# A helical minibinder against a Mycolicibacterium DUF732 protein

The starting design is a 63-residue minibinder with three helices, and it lays the first of them across a mostly helical face of its target, a DUF732 domain-containing protein from Mycolicibacterium.

Target sequence: MITRRLVQVVSSALVAGAAALGAGLTAAAPAWADVTPQDQQFLDVVKQLEVPVNSDEDAIKIGREVCQSMDAGRVEPVRTVRGLVTGLQNQGLDKGKAANLVRGAVATYCPQYGSLVGR

Starting design: MSEKEKKKSPIQLLLFKIMWNNIARANRDLSPEEREEKQLEYLKQFYSEEEIEYFLEKMKKEA

This is the structural model for those sequences.
Amino acid sequence: MITRRLVQVVSSALVAGAAALGAGLTAAAPAWADVTPQDQQFLDVVKQLEVPVNSDEDAIKIGREVCQSMDAGRVEPVRTVRGLVTGLQNQGLDKGKAANLVRGAVATYCPQYGSLVGR
Amino acid sequence: MSEKEKKKSPIQLLLFKIMWNNIARANRDLSPEEREEKQLEYLKQFYSEEEIEYFLEKMKKEA
């Protein structure tokens, strides 16, 4: 099974959870889903857009993961934004809602990417 | 399995796929094994090994 092999690679290599925290500092708060003022701001966006989420915690993870995707896609940032919006549409969000969810996440958690998403 | 079926929303799977593919593309000059190391190194910052295995399995089944 390819998934097992991939997991083994992760485990055998540097699972040491060594400060492999790219953002580094954020890991300092992990034990629980602490709702920061940023998180509350993004939750308001999610509620206003009526994006279907399983929980507030899930919504917050989505917002932060949008920024993680932008970081991972920094070589081709426009392509990354397009992929985010298109993928969200494939999940059932209309184009405006998908775009606004991405904009809201970027504005909240990674505003340095704002020019890429129209703010 | 276990405590909960890892109630991962389709949106979370989408975001994982985007991260996975972007890192592979950025490292396409590396061998497949080395690209995978880069992918896993990045994703382990945000996901447990069990979560990564779950996402990869779901990604492969969507093919």

All structures and binding outcomes here are computed predictions, with no laboratory measurement behind them.

On the binder's first helix, I11, L14, L15 and I18 cover a hydrophobic patch that includes target I62, V66, L84 and L88. Further along, binder M19, N22 and I23 gather around target A72, and binder R25 reaches target E76 and R79. Alongside, binder Y42, F46 and Y47 meet the stretch around target E65 and Q68. Each step applies a few swaps to the best design so far.

## The central helix and its surroundings

Step 1 is M19Y/L56Q. Binder M19 lies against target Q68, S69 and A72, while L56, on the binder's third helix, has no regular partner on the target. The variant is predicted to bind worse and is dropped. It cannot be placed reliably on the target, so any reason is tentative, but a rigid ring may not fit where flexible methionine does.

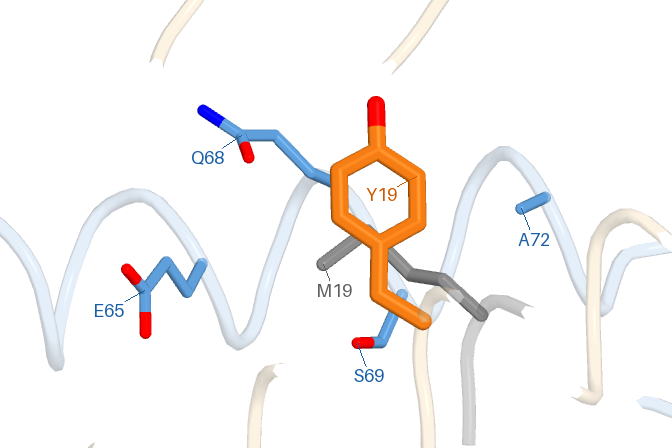
M19Y beside target E65, Q68, S69 and A72, with the old side chain in gray, the new one in orange and target residues in blue. Here and below, any dashes link polar atoms that lie close in one sampled model; the text counts only contacts that most of the models share.

Step 2 is S9Y/N22P/Q45I. Binder N22 touches target A72 and G73 and hydrogen-bonds to target T80. Binder S9 grazes target N54 and I62, and binder Q45 makes no lasting contact. The result ranks far worse, lacks a dependable pose and is discarded. Proline is the likeliest cause, since it has no backbone NH and tends to disrupt a helix, though the three swaps are not tested apart.

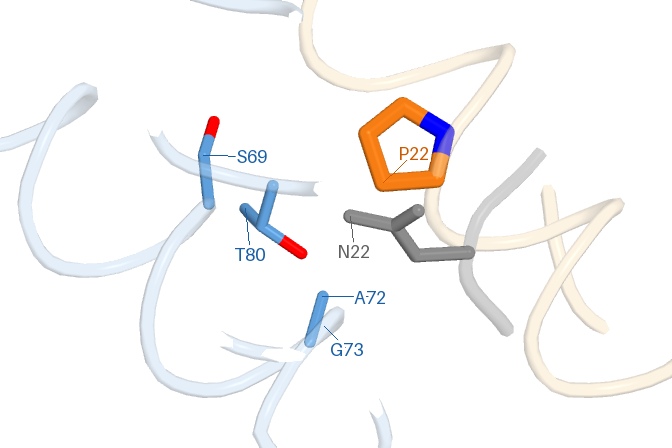
N22P with target S69, A72, G73 and T80.

Step 3, E36L/L40M, changes two residues of the binder's second helix that do not engage the target. Predicted binding is about the same, and the starting design stays. Binder Y42 gains contact with target Q68, but the new side chains find no partner, which probably explains the indifference.

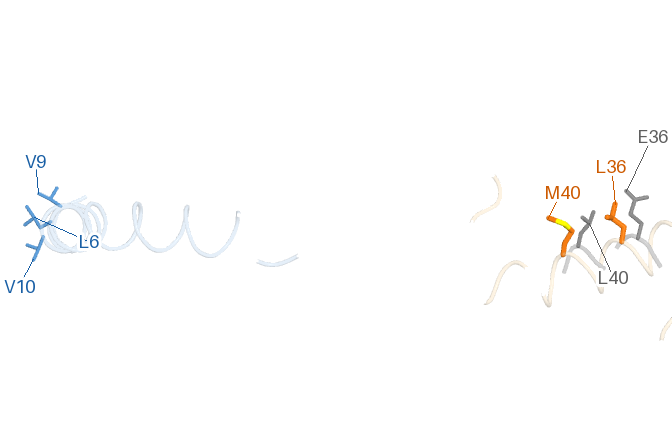
E36L and L40M with target L6, V9 and V10.

Step 4 is S9Q/L15V/F46W. Binder S9 is at the rim, L15 nestles among target I62, E65 and V66, and binder F46 leans on target Q68. This is a far poorer predicted binder, with no trustworthy placement, and it is not kept. Valine is shorter than leucine and less suited to a helix, so it may underfill the patch. The bulk of tryptophan could also contribute.

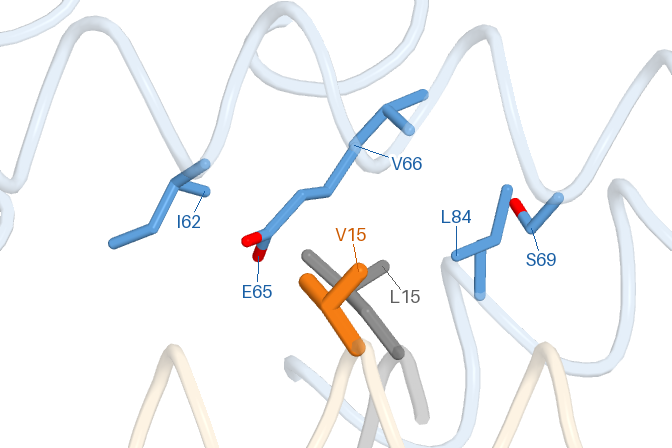
L15V with target I62, E65, V66, S69 and L84.

## The rim and the third helix

Step 5 is P10G/E57I. Binder P10 only brushes target Q91, as binder E57 does target T3. The variant ranks about level and is not adopted. Glycine keeps the faint contact and isoleucine has none, suggesting that neither original side chain contributes much.

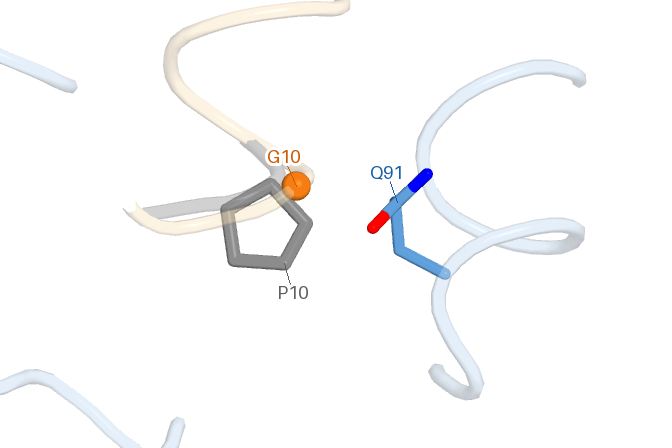
P10G next to target Q91.

Step 6, E49T/E53Y, alters the binder's third helix, where E49 skims target V10 and binder E53 rests on target T3. Predicted binding is essentially unchanged, so the starting design remains. Neither new residue holds on to the target, which suggests that these contacts with its N-terminal segment are dispensable.

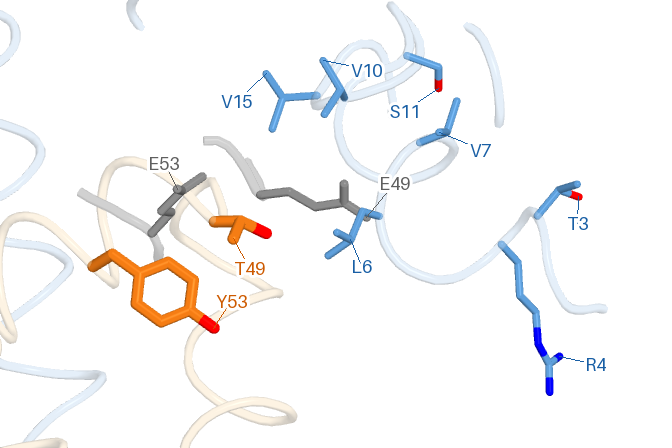
E49T and E53Y with the target's N-terminal segment, including T3 and V10.

## Polar flanks and the hydrophobic patch

Step 7 is Q12S/F46H. Binder Q12 makes glancing contact with target D58, K61, I62 and E65, and binder F46 lies against target Q68. The pair is predicted to bind better and is carried forward. Binder S12 hydrogen-bonds to target E65, and the histidine preserves the contact with target Q68. The backbone of binder L15 gains a hydrogen bond to target S69, while binder N22 loses its bond to target T80. A defined bond from short serine may be worth more than loose contacts from glutamine, but histidine may share the credit.

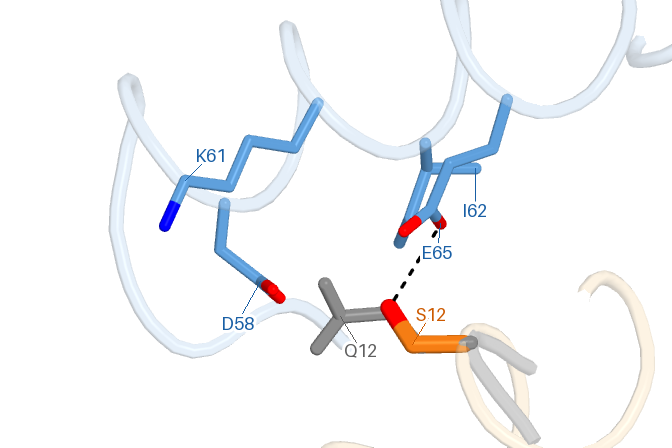
Q12S with target D58, K61, I62 and E65.

Step 8 is L14M/R25Y. Binder L14 covers target G87 and L88. Binder R25 forms a salt bridge with target E76 but also presses against the positive target R79. This design is superior by the score and becomes the best design so far. Methionine extends its reach to target Q91, while tyrosine hydrogen-bonds to target E76 and lies against both E76 and R79. Relief of charge repulsion and a more adaptable hydrophobic side chain are both plausible reasons.

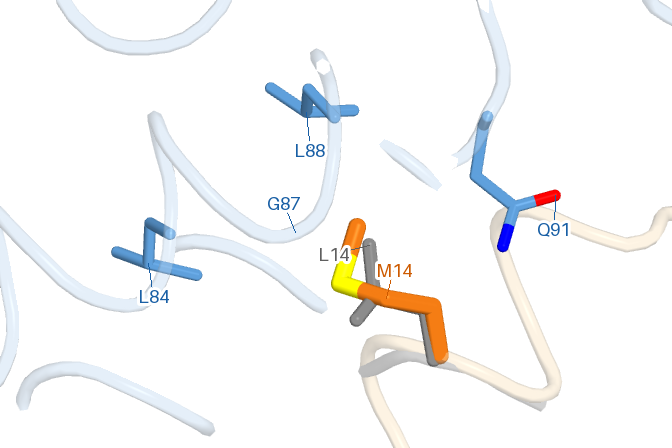
L14M with target L84, G87, L88 and Q91.

Step 9 is H46Y/Y47E. Binder H46 touches target Q68, and binder Y47 both lies against and hydrogen-bonds to target E65. The variant is predicted to bind more weakly and is dropped. Binder Y46 still meets target Q68. Binder E47 forms a salt bridge with target K61 but sits near the negative target E65, and binder K8 now approaches the like-charged K61. Repulsion and the loss of the ring at 47 probably outweigh the new bridge.

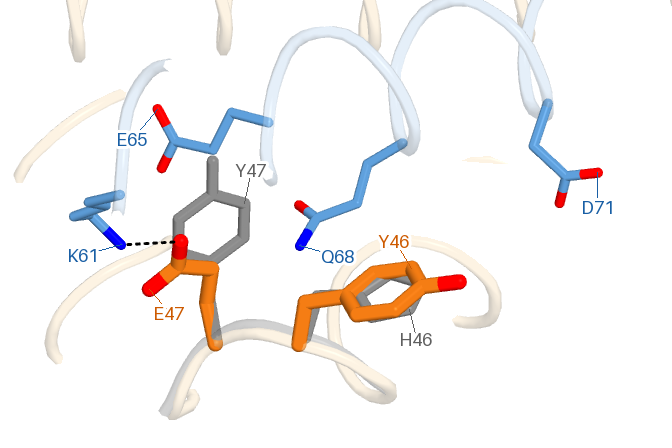
H46Y and Y47E with target K61, E65, Q68 and D71, the old binder overlaid on the new pose.

Step 10 is I11L/N22D. Binder I11 fits among target I62, L88 and Q91, and binder N22 sits by target A72 and G73. The result ranks worse and is set aside. Aspartate adds a salt bridge to target R79 and a hydrogen bond to target T80, while leucine loses touch with target L88. The lost packing, or the cost of stripping water from a charged group, may exceed the polar gains.

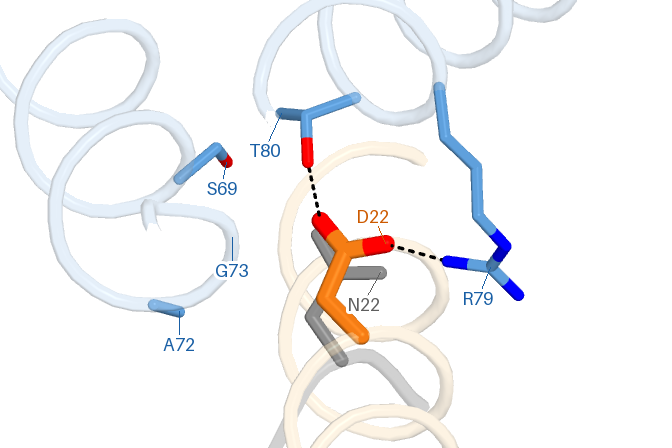
N22D with target S69, A72, G73, R79 and T80.

## The second helix and the N-terminal loop

Step 11 is K44S/H46L. Binder K44 has no consistent partner, and H46 contacts target Q68. The variant is inferior by the score and is not kept. Leucine still touches target Q68 and serine remains unengaged, so the contacts do not explain the drop. A preference for histidine here would fit all the variants, although position 46 never changes alone.

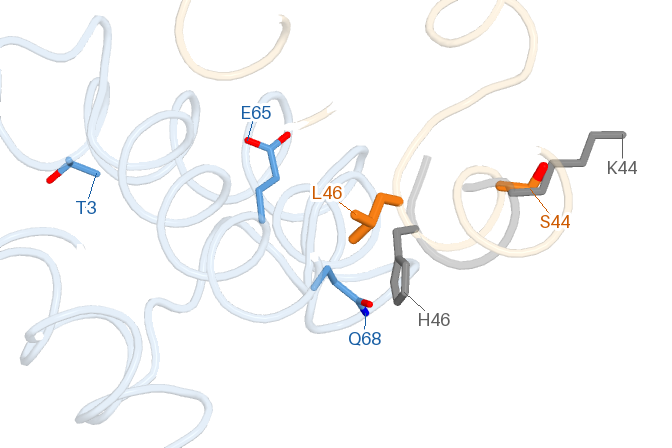
K44S and H46L with target T3, E65 and Q68.

Step 12 is E36R/Y42F. Binder E36 is outside the interface, while Y42 hydrogen-bonds to the backbone of target Q68. The design is predicted to bind more tightly, and both swaps are kept. Phenylalanine gives up that bond and settles against target D71 and A72. The arginine finds no partner, and binder K8 comes close to target K61. The ring may sit better without its hydroxyl, though the charge reversal at 36 could also matter.

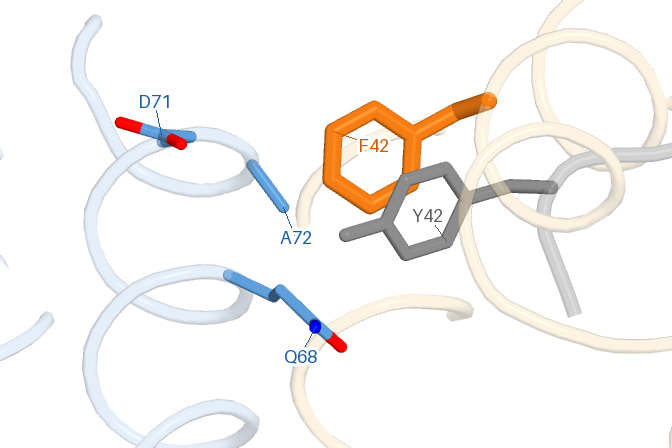
Y42F with target Q68, D71 and A72.

Step 13 is M1Q/K8F/Y54F. Binder K8 lies near the similarly positive target K61, whereas binder M1 and Y54 make no regular contact. This is a better predicted binder, and all three swaps go forward. Binder F8 only brushes target N54, and the other two remain uninvolved. The gain may therefore owe more to removing a repulsion than to new packing.

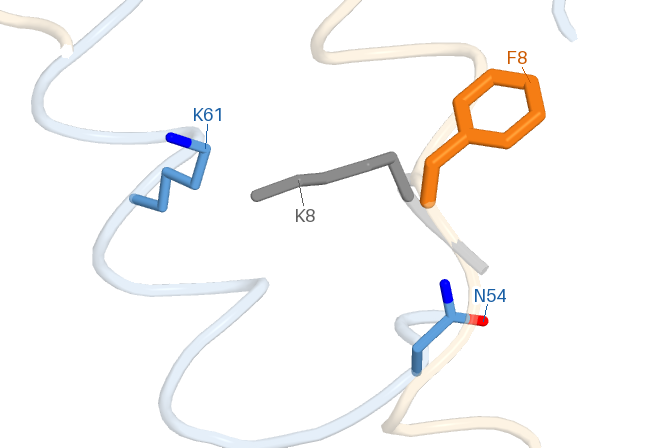
K8F with target N54 and K61.

## Along the first helix

Step 14 is I18K/F55L. Binder I18 rests on target L84, and binder F55 does not engage the target. The variant is predicted to bind worse and is dropped. Lysine lies along target G83 and L84 and hydrogen-bonds to the G83 backbone. Binder F8, S9 and M14 gain contacts with target K61, D58 and Q91 respectively, but binder E51 loses a salt bridge to target K61. A charge beside the hydrophobic patch may be costly, or F55L may disturb the binder's own packing.

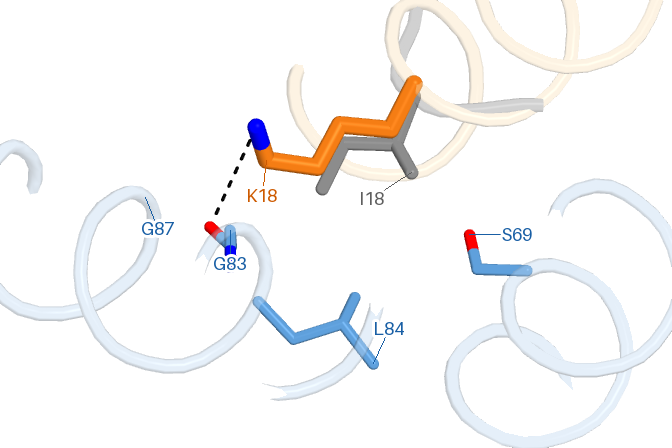
I18K with target S69, G83, L84 and G87, the old binder overlaid on the new pose.

Step 15 is I18K/N22A, again replacing the isoleucine on target L84, now along with the asparagine beside target A72 and G73. It ranks about the same as the best design so far, which stays. Lysine repeats its contacts, and alanine touches only target A72. Binder A26 gains target V75, while binder L15 loses target V66. Lysine at 18 is thus tolerable in some settings: either F55L drives the previous loss, or N22A offsets a cost of the lysine.

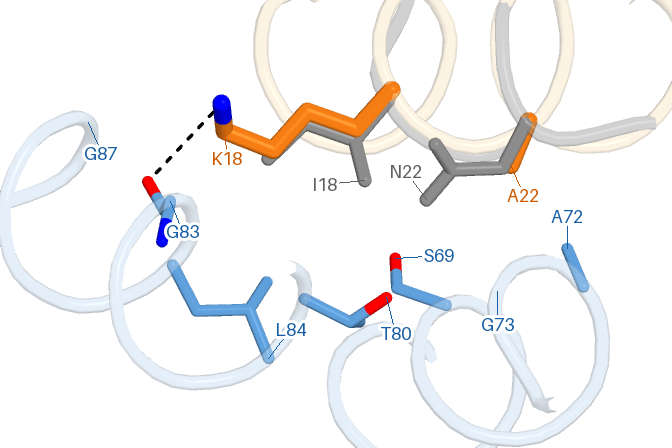
I18K and N22A with target residues including A72, G73, G83 and L84.

Step 16 is L13F/K44R, at two binder positions with no persistent hold on the target. The design ranks better, and both swaps are kept. Neither new side chain makes a lasting contact, although binder K7 now touches target N54. The contacts offer little explanation, and an indirect effect on the binder's shape is possible.

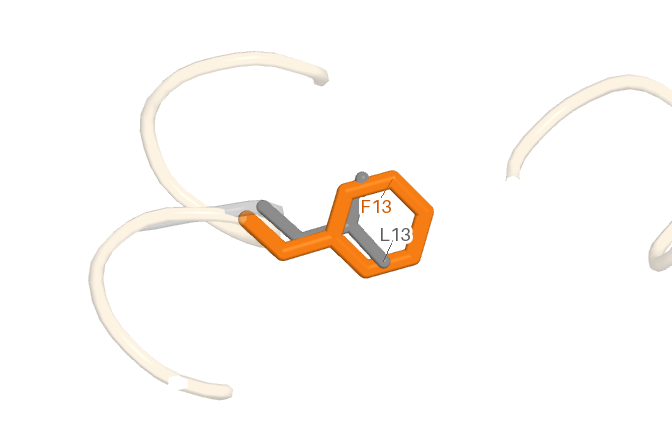
L13F, with no target residue near enough to be drawn.

Step 17 is M14I/A26D. Binder M14 covers target G87 and L88, and binder A26 grazes target V75. The variant is predicted to bind far more weakly and is discarded. Isoleucine meets target G87 and Q91 but misses L88, and aspartate lies against the nonpolar target V75. Binder N22 regains its bond to target T80, while binder K7 and I11 lose target N54 and Q91 respectively. As in step 10, a lost contact with target L88 accompanies a drop, and a charge against valine may deepen it.

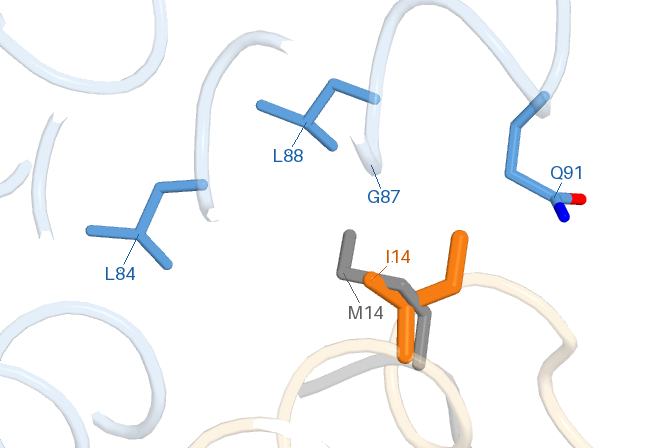
M14I with target L84, G87, L88 and Q91.

Step 18 is P10Y/S12R. Binder P10 skims target Q91, and binder S12 hydrogen-bonds to target E65. Predicted binding is about equal, and the swaps are not adopted. Tyrosine stays marginal, and binder K7 loses target N54. Arginine forms a salt bridge with target E65 and lies against target I62 and the positive K61, so attraction and repulsion may roughly cancel.

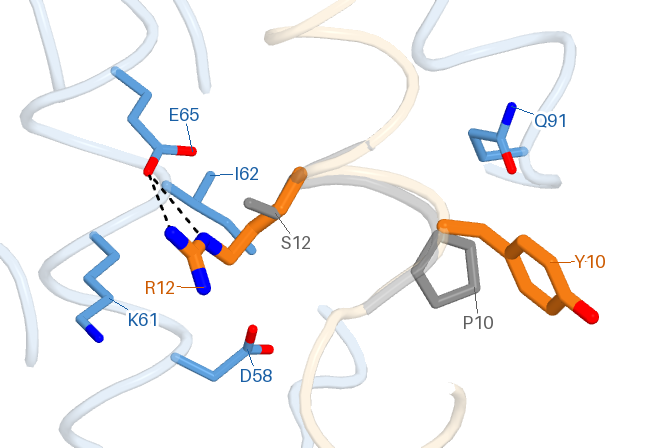
P10Y and S12R with target D58, K61, I62, E65 and Q91.

## The whole interface

The best design overall comes from step 16 and carries M1Q/K8F/Q12S/L13F/L14M/R25Y/E36R/Y42F/K44R/F46H/Y54F. It ranks far better than the start, and its interface is predicted with confidence.

Final design: QSEKEKKFSPISFMLFKIMWNNIAYANRDLSPEERREKQLEFLRQHYSEEEIEFFLEKMKKEA

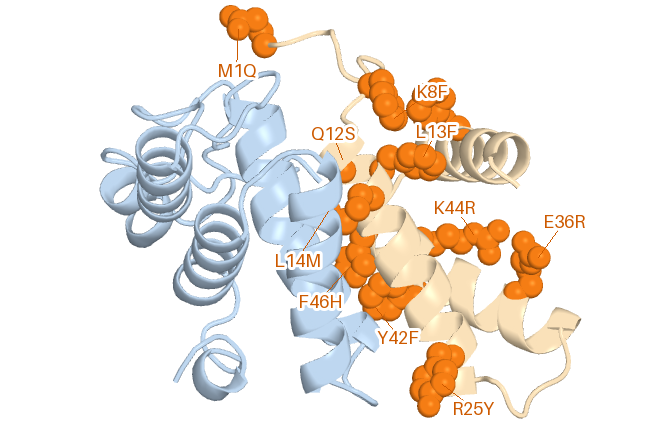
The final complex, with the target in pale blue, the binder in pale orange and side chains that differ from the start as orange spheres.

The predictions favor a helix whose hydrophobic face covers target I62, V66, L84 and L88, using isoleucine at binder positions 11 and 18, methionine at 14 and leucine at 15. Binder M19, N22, I23 and a phenylalanine at 42 surround target A72. On the flanks, where opposite target charges sit close together, neutral polar side chains fare well: binder S12 and Y47 at target E65, and binder Y25 at target E76. Histidine is the favored option at binder position 46, beside target Q68. At the edge, binder S9 hydrogen-bonds to target D58 and binder E51 pairs with target K61.

Because swaps come in groups, the cautions are inferences. The predictions argue against proline in the middle of the binding helix, a bulky ring at 19, a shorter side chain at 15 and shapes at 11 or 14 that lose target L88. They also disfavor acidic groups against target E65 or V75, and they improve when positive charges near target K61 and R79 are removed. An added salt bridge does not by itself make a better predicted binder here, where preserving hydrophobic fit and avoiding like charges appear to matter more.